The surface covered in this example belongs to a DUF2935 domain-containing protein from Clostridia. It is mostly helical, with hydrophobic side chains lying among acidic ones, and it includes the loop at the start of the chain. The binder is a nanobody, with three variable loops (CDR1, CDR2 and CDR3) on a supporting framework.

Target sequence: MYCFTYASSYDCVFNELILWSDISSEHPIVAKTLADLSGKKLSKDIEEKLNSFQRDFADFKKKVVQTREQLVYNQYYRNDIGGELRKLISEFLIMDEKFLKFIEELKKVAPEDKVWQTLMGHFIEEQTFMKKLFEDLKLQMD

Starting nanobody: QVQLQESGGGLVQAGGSLRLSCAASGNPFSLLYMGWYRQAPGKEREFVAAITLLGSTAYADSVKGRFTISRDNAKNTVYLQMNSLKPEDTAVYYCASGVGKYWGQGTQVTVSS

Predicted complex (target, then binder):
Amino acid sequence: MYCFTYASSYDCVFNELILWSDISSEHPIVAKTLADLSGKKLSKDIEEKLNSFQRDFADFKKKVVQTREQLVYNQYYRNDIGGELRKLISEFLIMDEKFLKFIEELKKVAPEDKVWQTLMGHFIEEQTFMKKLFEDLKLQMD
Amino acid sequence: QVQLQESGGGLVQAGGSLRLSCAASGNPFSLLYMGWYRQAPGKEREFVAAITLLGSTAYADSVKGRFTISRDNAKNTVYLQMNSLKPEDTAVYYCASGVGKYWGQGTQVTVSS
Repeated sequence: MYCFTYASSYDCVFNELILWSDISSEHPIVAKTLADLSGKKLSKDIEEKLNSFQRDFADFKKKVVQTREQLVYNQYYRNDIGGELRKLISEFLIMDEKFLKFIEELKKVAPEDKVWQTLMGHFIEEQTFMKKLFEDLKLQMD
Repeated sequence: QVQLQESGGGLVQAGGSLRLSCAASGNPFSLLYMGWYRQAPGKEREFVAAITLLGSTAYADSVKGRFTISRDNAKNTVYLQMNSLKPEDTAVYYCASGVGKYWGQGTQVTVSS
């Protein structure tokens, strides 16, 4: 089950976190692929940041899956599922805010490249929607 | 601007199969991920399946093992193969792009007992 805009269960919130961590980890890969196909040479600093964000979002997905599994097998943790989800959502929102700031740096890599700017615009739209979605879901975990 | 056009809905007997298609036109980068949602009469819209540009998939628990989402990036088309259909799968099925900014008009799926 997925929440869409309303947390009908804790399971739907876990599924949203997994889906959006996948989406977020793909954005650095897509950016690198477009740069390669268009003959752009990204600076070493930009490439390292892209790789770091990709790993951080992928690792966060693993953390969400592991946390969900622990809550299934350990009755002591089941009494605070809402608290654990609030912590995960807060961590994800911090990661998203850092990534949104980095996308503004990425836009400056090729300011006159319309295709590049369009891609960065899509990243911003998706990450901004994600921010609002998880802000709303976090409020429902209380 | 992105336009989404669903096809493949219809009437089918329980246990049957249908394949929904969603053809997307417009800016291809707005298709970073695609999803299927459904709404039964008197119920809220619910998530069915999603696929990312790079092919990672997610499914609602109610359809896992029965439904398969796939995409053809050369045709900008997303598919939903629906097998072992149940009357509970009766709904209007909507294709959506990205963050739900663009929605299709929906296609009716009716599963008779």

Residues are numbered sequentially along each chain, without an antibody numbering scheme. All structures here are predicted, and every effect on binding is a computed judgment of the interface rather than a measurement. Each mutant is made from the baseline, the best design so far, and compared with it. Swaps are always in the binder.

The starting nanobody has no reliable placement on the target, so Leu54 in CDR2 has no known partners when it undergoes the swap Leu54Val. The modelled interaction gets weaker. The mutant is also unplaced, leaving no contacts to explain the result.

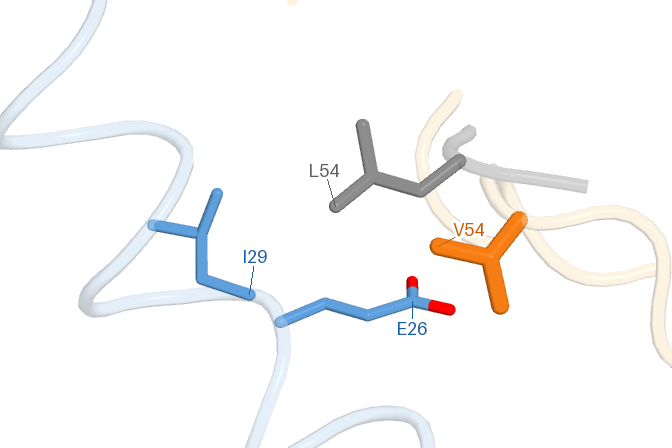
Leu54Val near target Glu26 and Ile29, with the old side chain in gray, the new one in orange and target residues in blue. These views use one predicted model apiece and draw its polar contacts as dashes; the text counts only contacts that most of the models share.

The next mutant combines Phe29Ile in CDR1 with Leu54Tyr, again at positions without established contacts. Predicted binding weakens. No dependable pose emerges, and the effects of removing one ring and adding another cannot be separated.

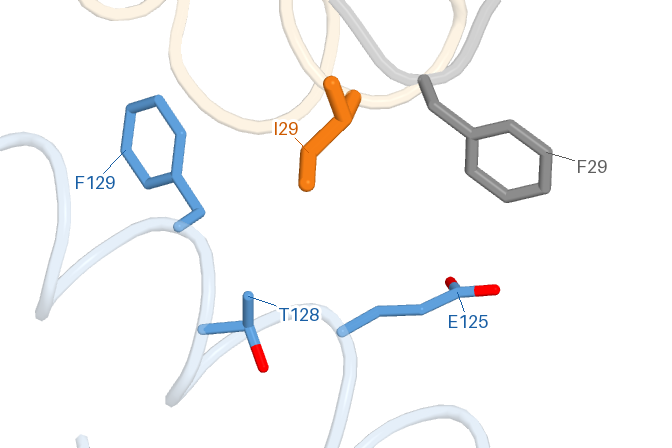
Phe29Ile near target Glu125, Thr128 and Phe129, with the old binder laid onto the new pose.

Ser30Gln in CDR1 and Leu54Asn put polar amides on the same unplaced baseline. The result is a weaker modelled interaction. The pose stays uncertain, and so does the cause.

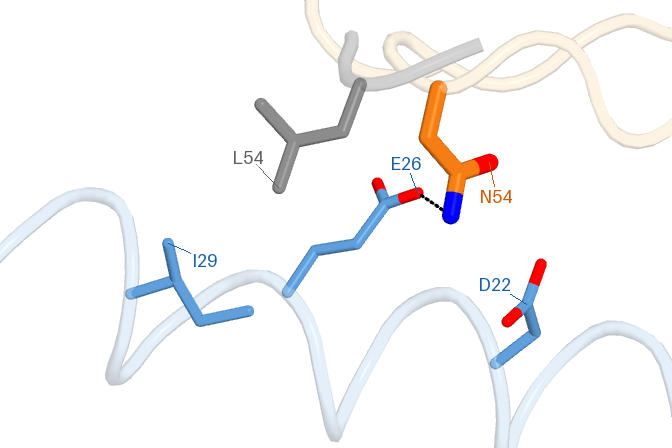
Leu54Asn near target Asp22, Glu26 and Ile29.

Ser30Asp and, in CDR2, Thr52Arg replace small hydroxyl-bearing residues, whose partners are unknown, with charged ones. The modelled interaction weakens, and there is still no trustworthy complex to interpret.

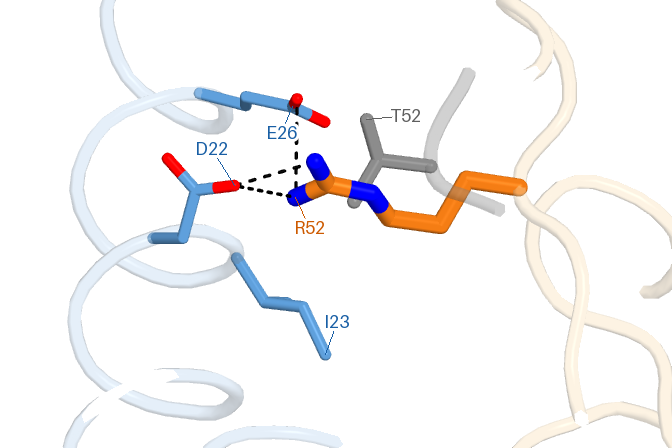
Thr52Arg near target Asp22, Ile23 and Glu26.

Gly100Arg gives a long, positive side chain to a CDR3 position that has neither a side chain nor defined contacts. The modelled interaction gets stronger, and this mutant becomes the baseline. The nanobody now has a credible pose, in which Arg100 forms a salt bridge with target Glu16 and lies against target Phe129. Arginine probably suits the site because its charged tip can pair with an acid while its hydrocarbon stem covers a ring.

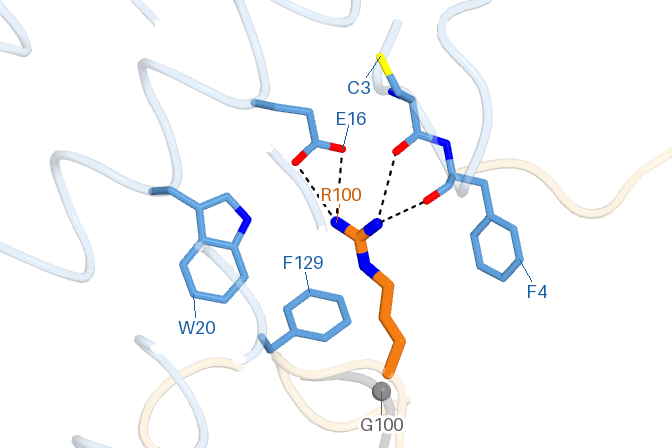
Gly100Arg with target Cys3, Phe4, Glu16, Trp20 and Phe129.

Leu54Phe and Arg100His are made together. Leu54 rests on target Glu26 and Ile29 and makes a backbone hydrogen bond to Glu26, while Arg100 has the contacts just described. The modelled interaction is about the same, so the baseline stays. Both new rings keep the packing partners, but the hydrogen bond and salt bridge disappear, suggesting that neither is indispensable.

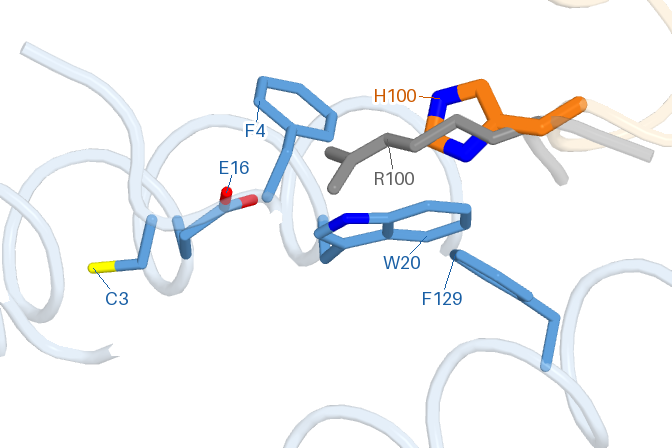
Arg100His with target Phe4, Glu16, Trp20 and Phe129.

Another mutant pairs Tyr59Leu, at a CDR2 residue that only grazes target Tyr2, with Arg100Lys, at the partner of target Glu16 and Phe129. Predicted binding holds steady, and neither swap is kept. Leu59 remains peripheral. Lys100 makes a salt bridge to target Glu125 as binder Lys101 loses its own, and binder Val99 gains contact with target Trp20. The gains and losses may roughly cancel.

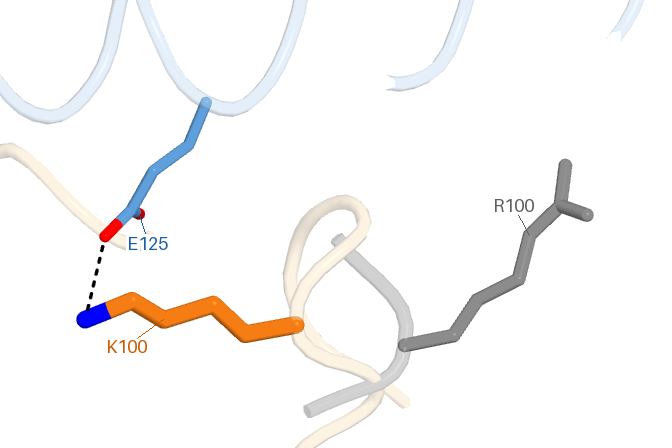
Arg100Lys beside target Glu125, with the old binder laid onto the new pose.

Tyr33Phe, Leu54Ile and Arg100His alter all three loops. Tyr33 in CDR1 covers target Leu19, Trp20 and Ile23, Leu54 meets target Glu26 and Ile29, and Arg100 reaches target Glu16 and Phe129. The modelled interaction gets much weaker, and the pose is no longer reliable. Histidine at 100 was tolerated earlier, so suspicion falls on the missing hydroxyl at 33 or the branching close to the backbone at 54, though neither is isolated.

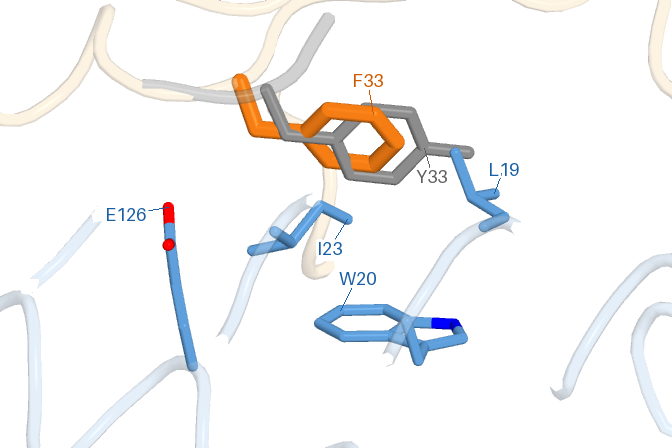
Tyr33Phe with target Leu19, Trp20, Ile23 and Glu126.

Ala58Tyr enlarges a CDR2 residue that touches only target Tyr2. This time the modelled interaction strengthens, and the swap enters the baseline. Tyr58 packs against target Tyr2, Leu19 and Asp22 and hydrogen-bonds to Asp22, although binder Tyr33 loses contact with target Trp20. The ring appears to fill space that alanine leaves empty while bringing a hydroxyl within reach of an acid.

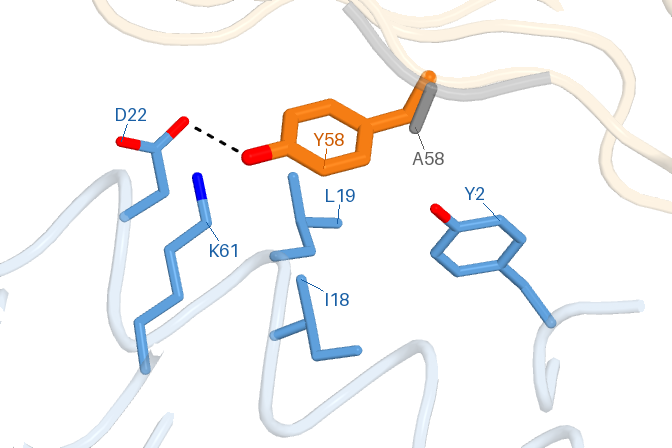
Ala58Tyr with target Tyr2, Leu19, Asp22 and Lys61.

Tyr33Met replaces the ring that now lies on target Leu19 and Ile23. The modelled interaction is weaker. Methionine keeps only Ile23, so the likely cost is hydrophobic coverage that is lost with nothing gained in return.

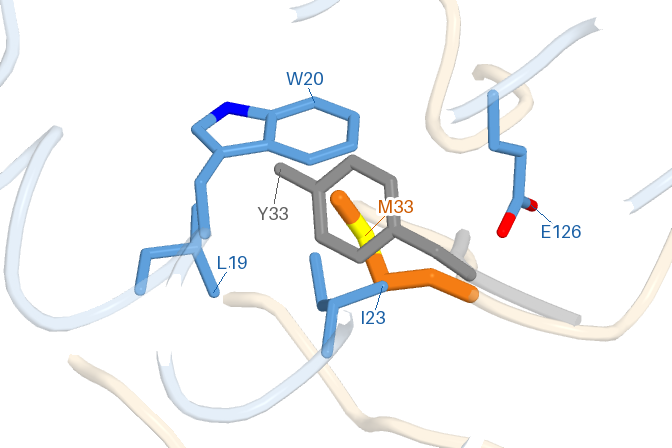
Tyr33Met with target Leu19, Trp20, Ile23 and Glu126.

Phe29Ser, Thr52His and Tyr58Phe come next as a group. Phe29 nestles among target Val115, Thr118, Leu119 and His122, Thr52 packs against and hydrogen-bonds to target Glu26, and Tyr58 spans target Tyr2, Leu19 and Asp22. Predicted binding weakens sharply, and the nanobody loses its settled placement. Removing a hydrophobic ring, crowding position 52 and deleting the hydroxyl that bonds to Asp22 could each contribute.

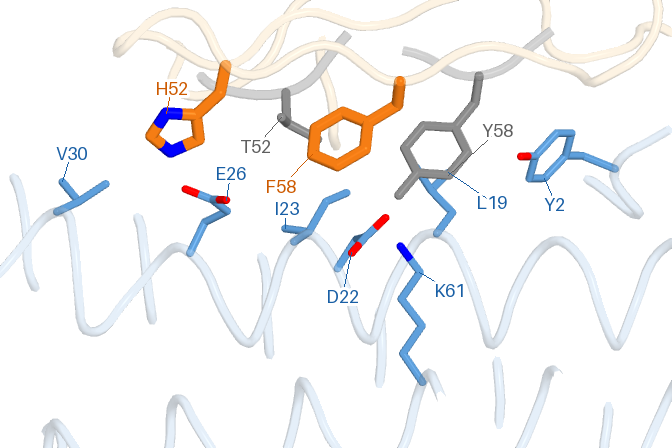
Tyr58Phe and Thr52His with target Tyr2, Leu19, Asp22 and Glu26.

Leu32Ile and Tyr33Val change neighbors in CDR1. Leu32 contacts target His122, Phe123 and Glu126, and Tyr33 contacts target Leu19 and Ile23. The modelled interaction is essentially unchanged, and the baseline stands. Ile32 retains only His122, while Val33 touches Ile23 and Glu126 and bonds to the latter through its backbone. Binder Pro28 and Leu31 gain contacts as binder Asn27 and Phe29 lose some. A rearranged loop seems able to compensate for a smaller residue at 33.

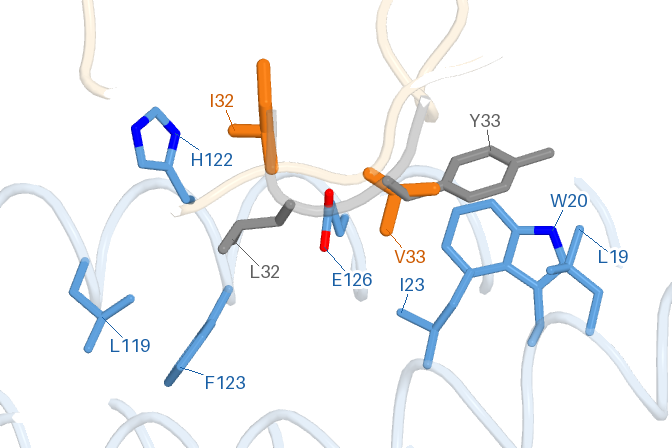
Tyr33Val and Leu32Ile with target Leu19, Ile23, His122, Phe123 and Glu126.

Leu54Lys places a positive charge where leucine meets target Glu26 and Ile29. The modelled interaction gets weaker. Lysine touches Glu26 without forming a salt bridge and leaves Ile29, and the backbone bond to Glu26 passes to binder Leu53. Binder Leu32 and Arg45 also lose their respective contacts with target Glu126 and Phe4. Despite the nearby acid, hydrophobic packing seems to matter more here than charge.

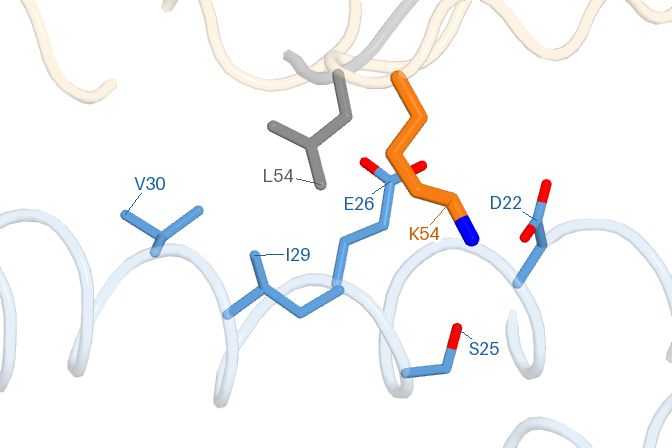
Leu54Lys with target Asp22, Glu26, Ile29 and Val30.

Thr52Asp and Leu54Pro replace residues that both hydrogen-bond to target Glu26, with Leu54 also covering target Ile29. A far weaker modelled interaction follows, with no credible pose. Aspartate may repel the glutamate, and proline has no backbone NH to donate, so either swap could be responsible.

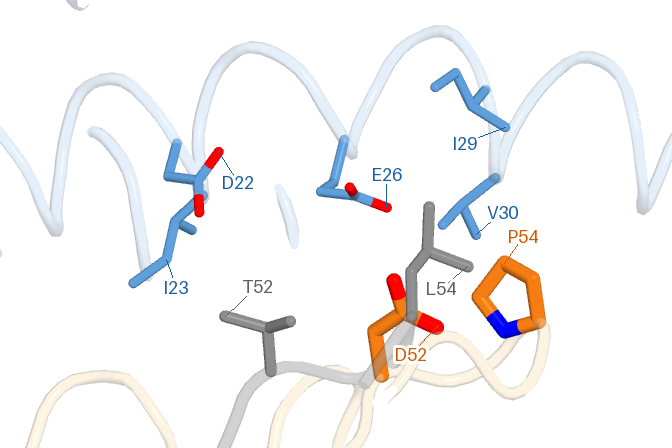
Thr52Asp and Leu54Pro with target Asp22, Glu26 and Ile29.

Tyr102Leu changes a CDR3 residue that just brushes target Glu125. Predicted binding hardly moves, and tyrosine is retained. Leu102 has no persistent partner, while binder Tyr58 trades packing on target Tyr2 for a hydrogen bond to target Lys61. Position 102 apparently contributes little in this baseline.

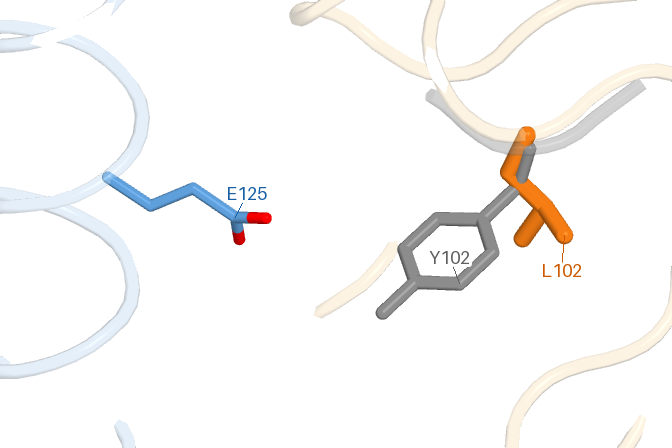
Tyr102Leu beside target Glu125.

Leu53Tyr enlarges a CDR2 residue resting on target Val30, and the accompanying Val99Gly removes a CDR3 side chain lying against target Glu125, Glu126 and Phe129. The modelled interaction gets stronger, and both swaps are carried forward. Tyr53 keeps Val30 and adds a backbone hydrogen bond to target Glu26, while Gly99 makes only glancing contact. Binder Phe29 exchanges target Thr118 for Leu34, binder Leu32 reaches target Leu119, and binder Tyr102 hydrogen-bonds to target Glu125. The loops may be settling more closely, but neither swap can be credited alone.

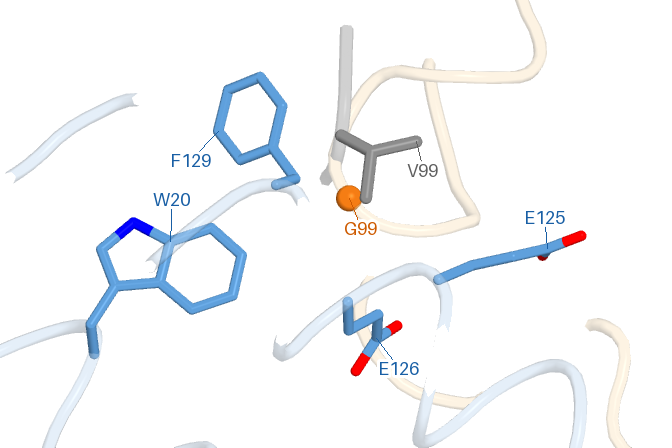
Val99Gly with target Trp20, Glu125, Glu126 and Phe129.

Asn27Asp in CDR1 is combined with Tyr59Leu and Arg100Lys. Asn27 touches target Thr118 and hydrogen-bonds to target His122, Tyr59 skims target Tyr2, and Arg100 engages target Glu16 and Phe129. The modelled interaction grows stronger, and all three swaps join the baseline. Asp27 keeps the old contacts and adds packing against His122, a plausible partner for a carboxylate. Leu59 stays marginal. Lys100 gives up Glu16, hydrogen-bonds to the backbone of target Cys3 and Phe4, and packs against Phe4 and Phe129. The earlier neutral result for the swaps at 59 and 100 hints at a role for Asp27, but the baseline and the lysine's partners have both changed, so credit remains uncertain.

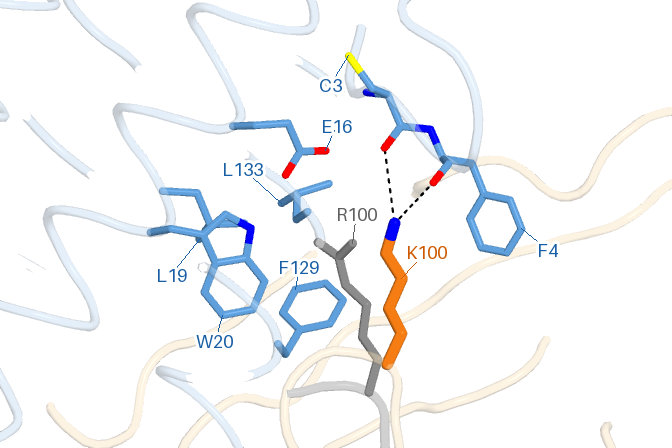
Arg100Lys with target Cys3, Phe4, Glu16 and Phe129.

Gly55Ala adds a methyl group to a CDR2 residue in faint contact with target Glu26. The modelled interaction weakens. Ala55 has no steady partner, and binder Lys100 loses its bond to the backbone of target Cys3. The local contacts do not explain this well, though the loop may need a backbone shape that glycine adopts more easily.

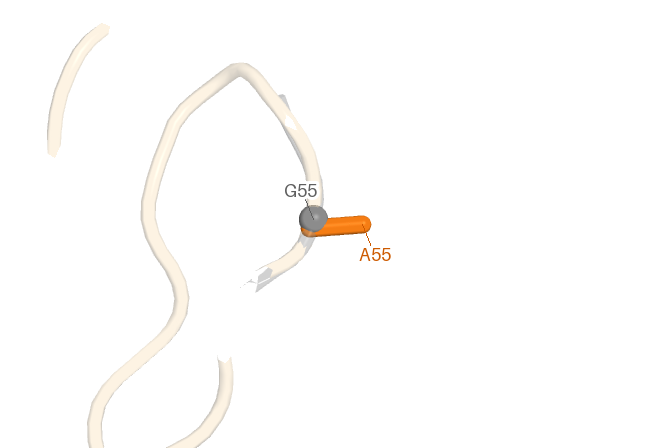
Gly55Ala, with no target residue close enough to be drawn.

The best design overall is therefore the baseline carrying Asn27Asp, Leu53Tyr, Ala58Tyr, Tyr59Leu, Val99Gly and Gly100Lys relative to the start. Its modelled interaction is far stronger than that of the starting nanobody, and its interface is confidently predicted.

Final nanobody: QVQLQESGGGLVQAGGSLRLSCAASGDPFSLLYMGWYRQAPGKEREFVAAITYLGSTYLADSVKGRFTISRDNAKNTVYLQMNSLKPEDTAVYYCASGGKKYWGQGTQVTVSS

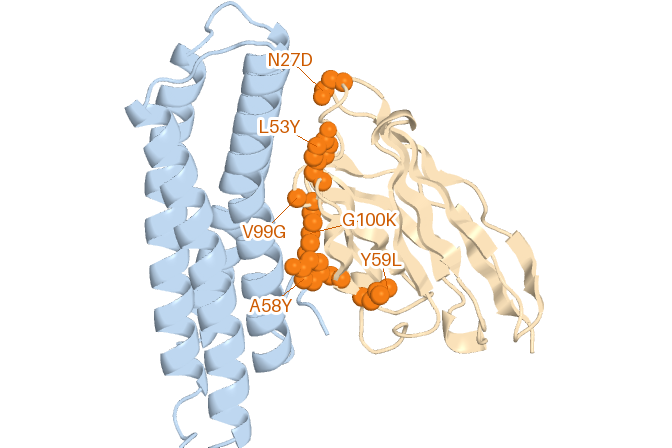
The whole final complex, with the target in pale blue, the binder in pale orange and side chains that differ from the start as orange spheres.

The predictions favor a binder that covers this target's hydrophobic patches and offers polar groups to the residues bordering them. In CDR1, Phe29 and Leu32 supply hydrophobic bulk around target Leu119 and His122, Asp27 hydrogen-bonds to that histidine, and Tyr33 covers target Leu19, Trp20 and Ile23. In CDR2, small, polar Thr52 and the backbones of Tyr53 and Leu54 bond to target Glu26, while the latter two side chains cover the patch formed by target Ile29 and Val30. Ser56 and Tyr58 offer hydroxyls to target Asp22.

In CDR3, the predictions favor a long, positive side chain at 100, lying on target Phe129 and reaching a polar partner, with Lys101 and Tyr102 meeting target Glu125. The framework completes the interface, with Tyr37, Arg45 and Trp103 against target Phe4, and Phe47 against target Tyr2. The clearest gains, each from a single swap, come from arginine in place of glycine at 100 and tyrosine in place of alanine at 58.

The predictions disfavor methionine at 33, lysine or valine at 54 and alanine at 55. They also advise caution with serine at 29, a bulky or acidic residue at 52, and isoleucine or proline at 54, although these appear only alongside other swaps.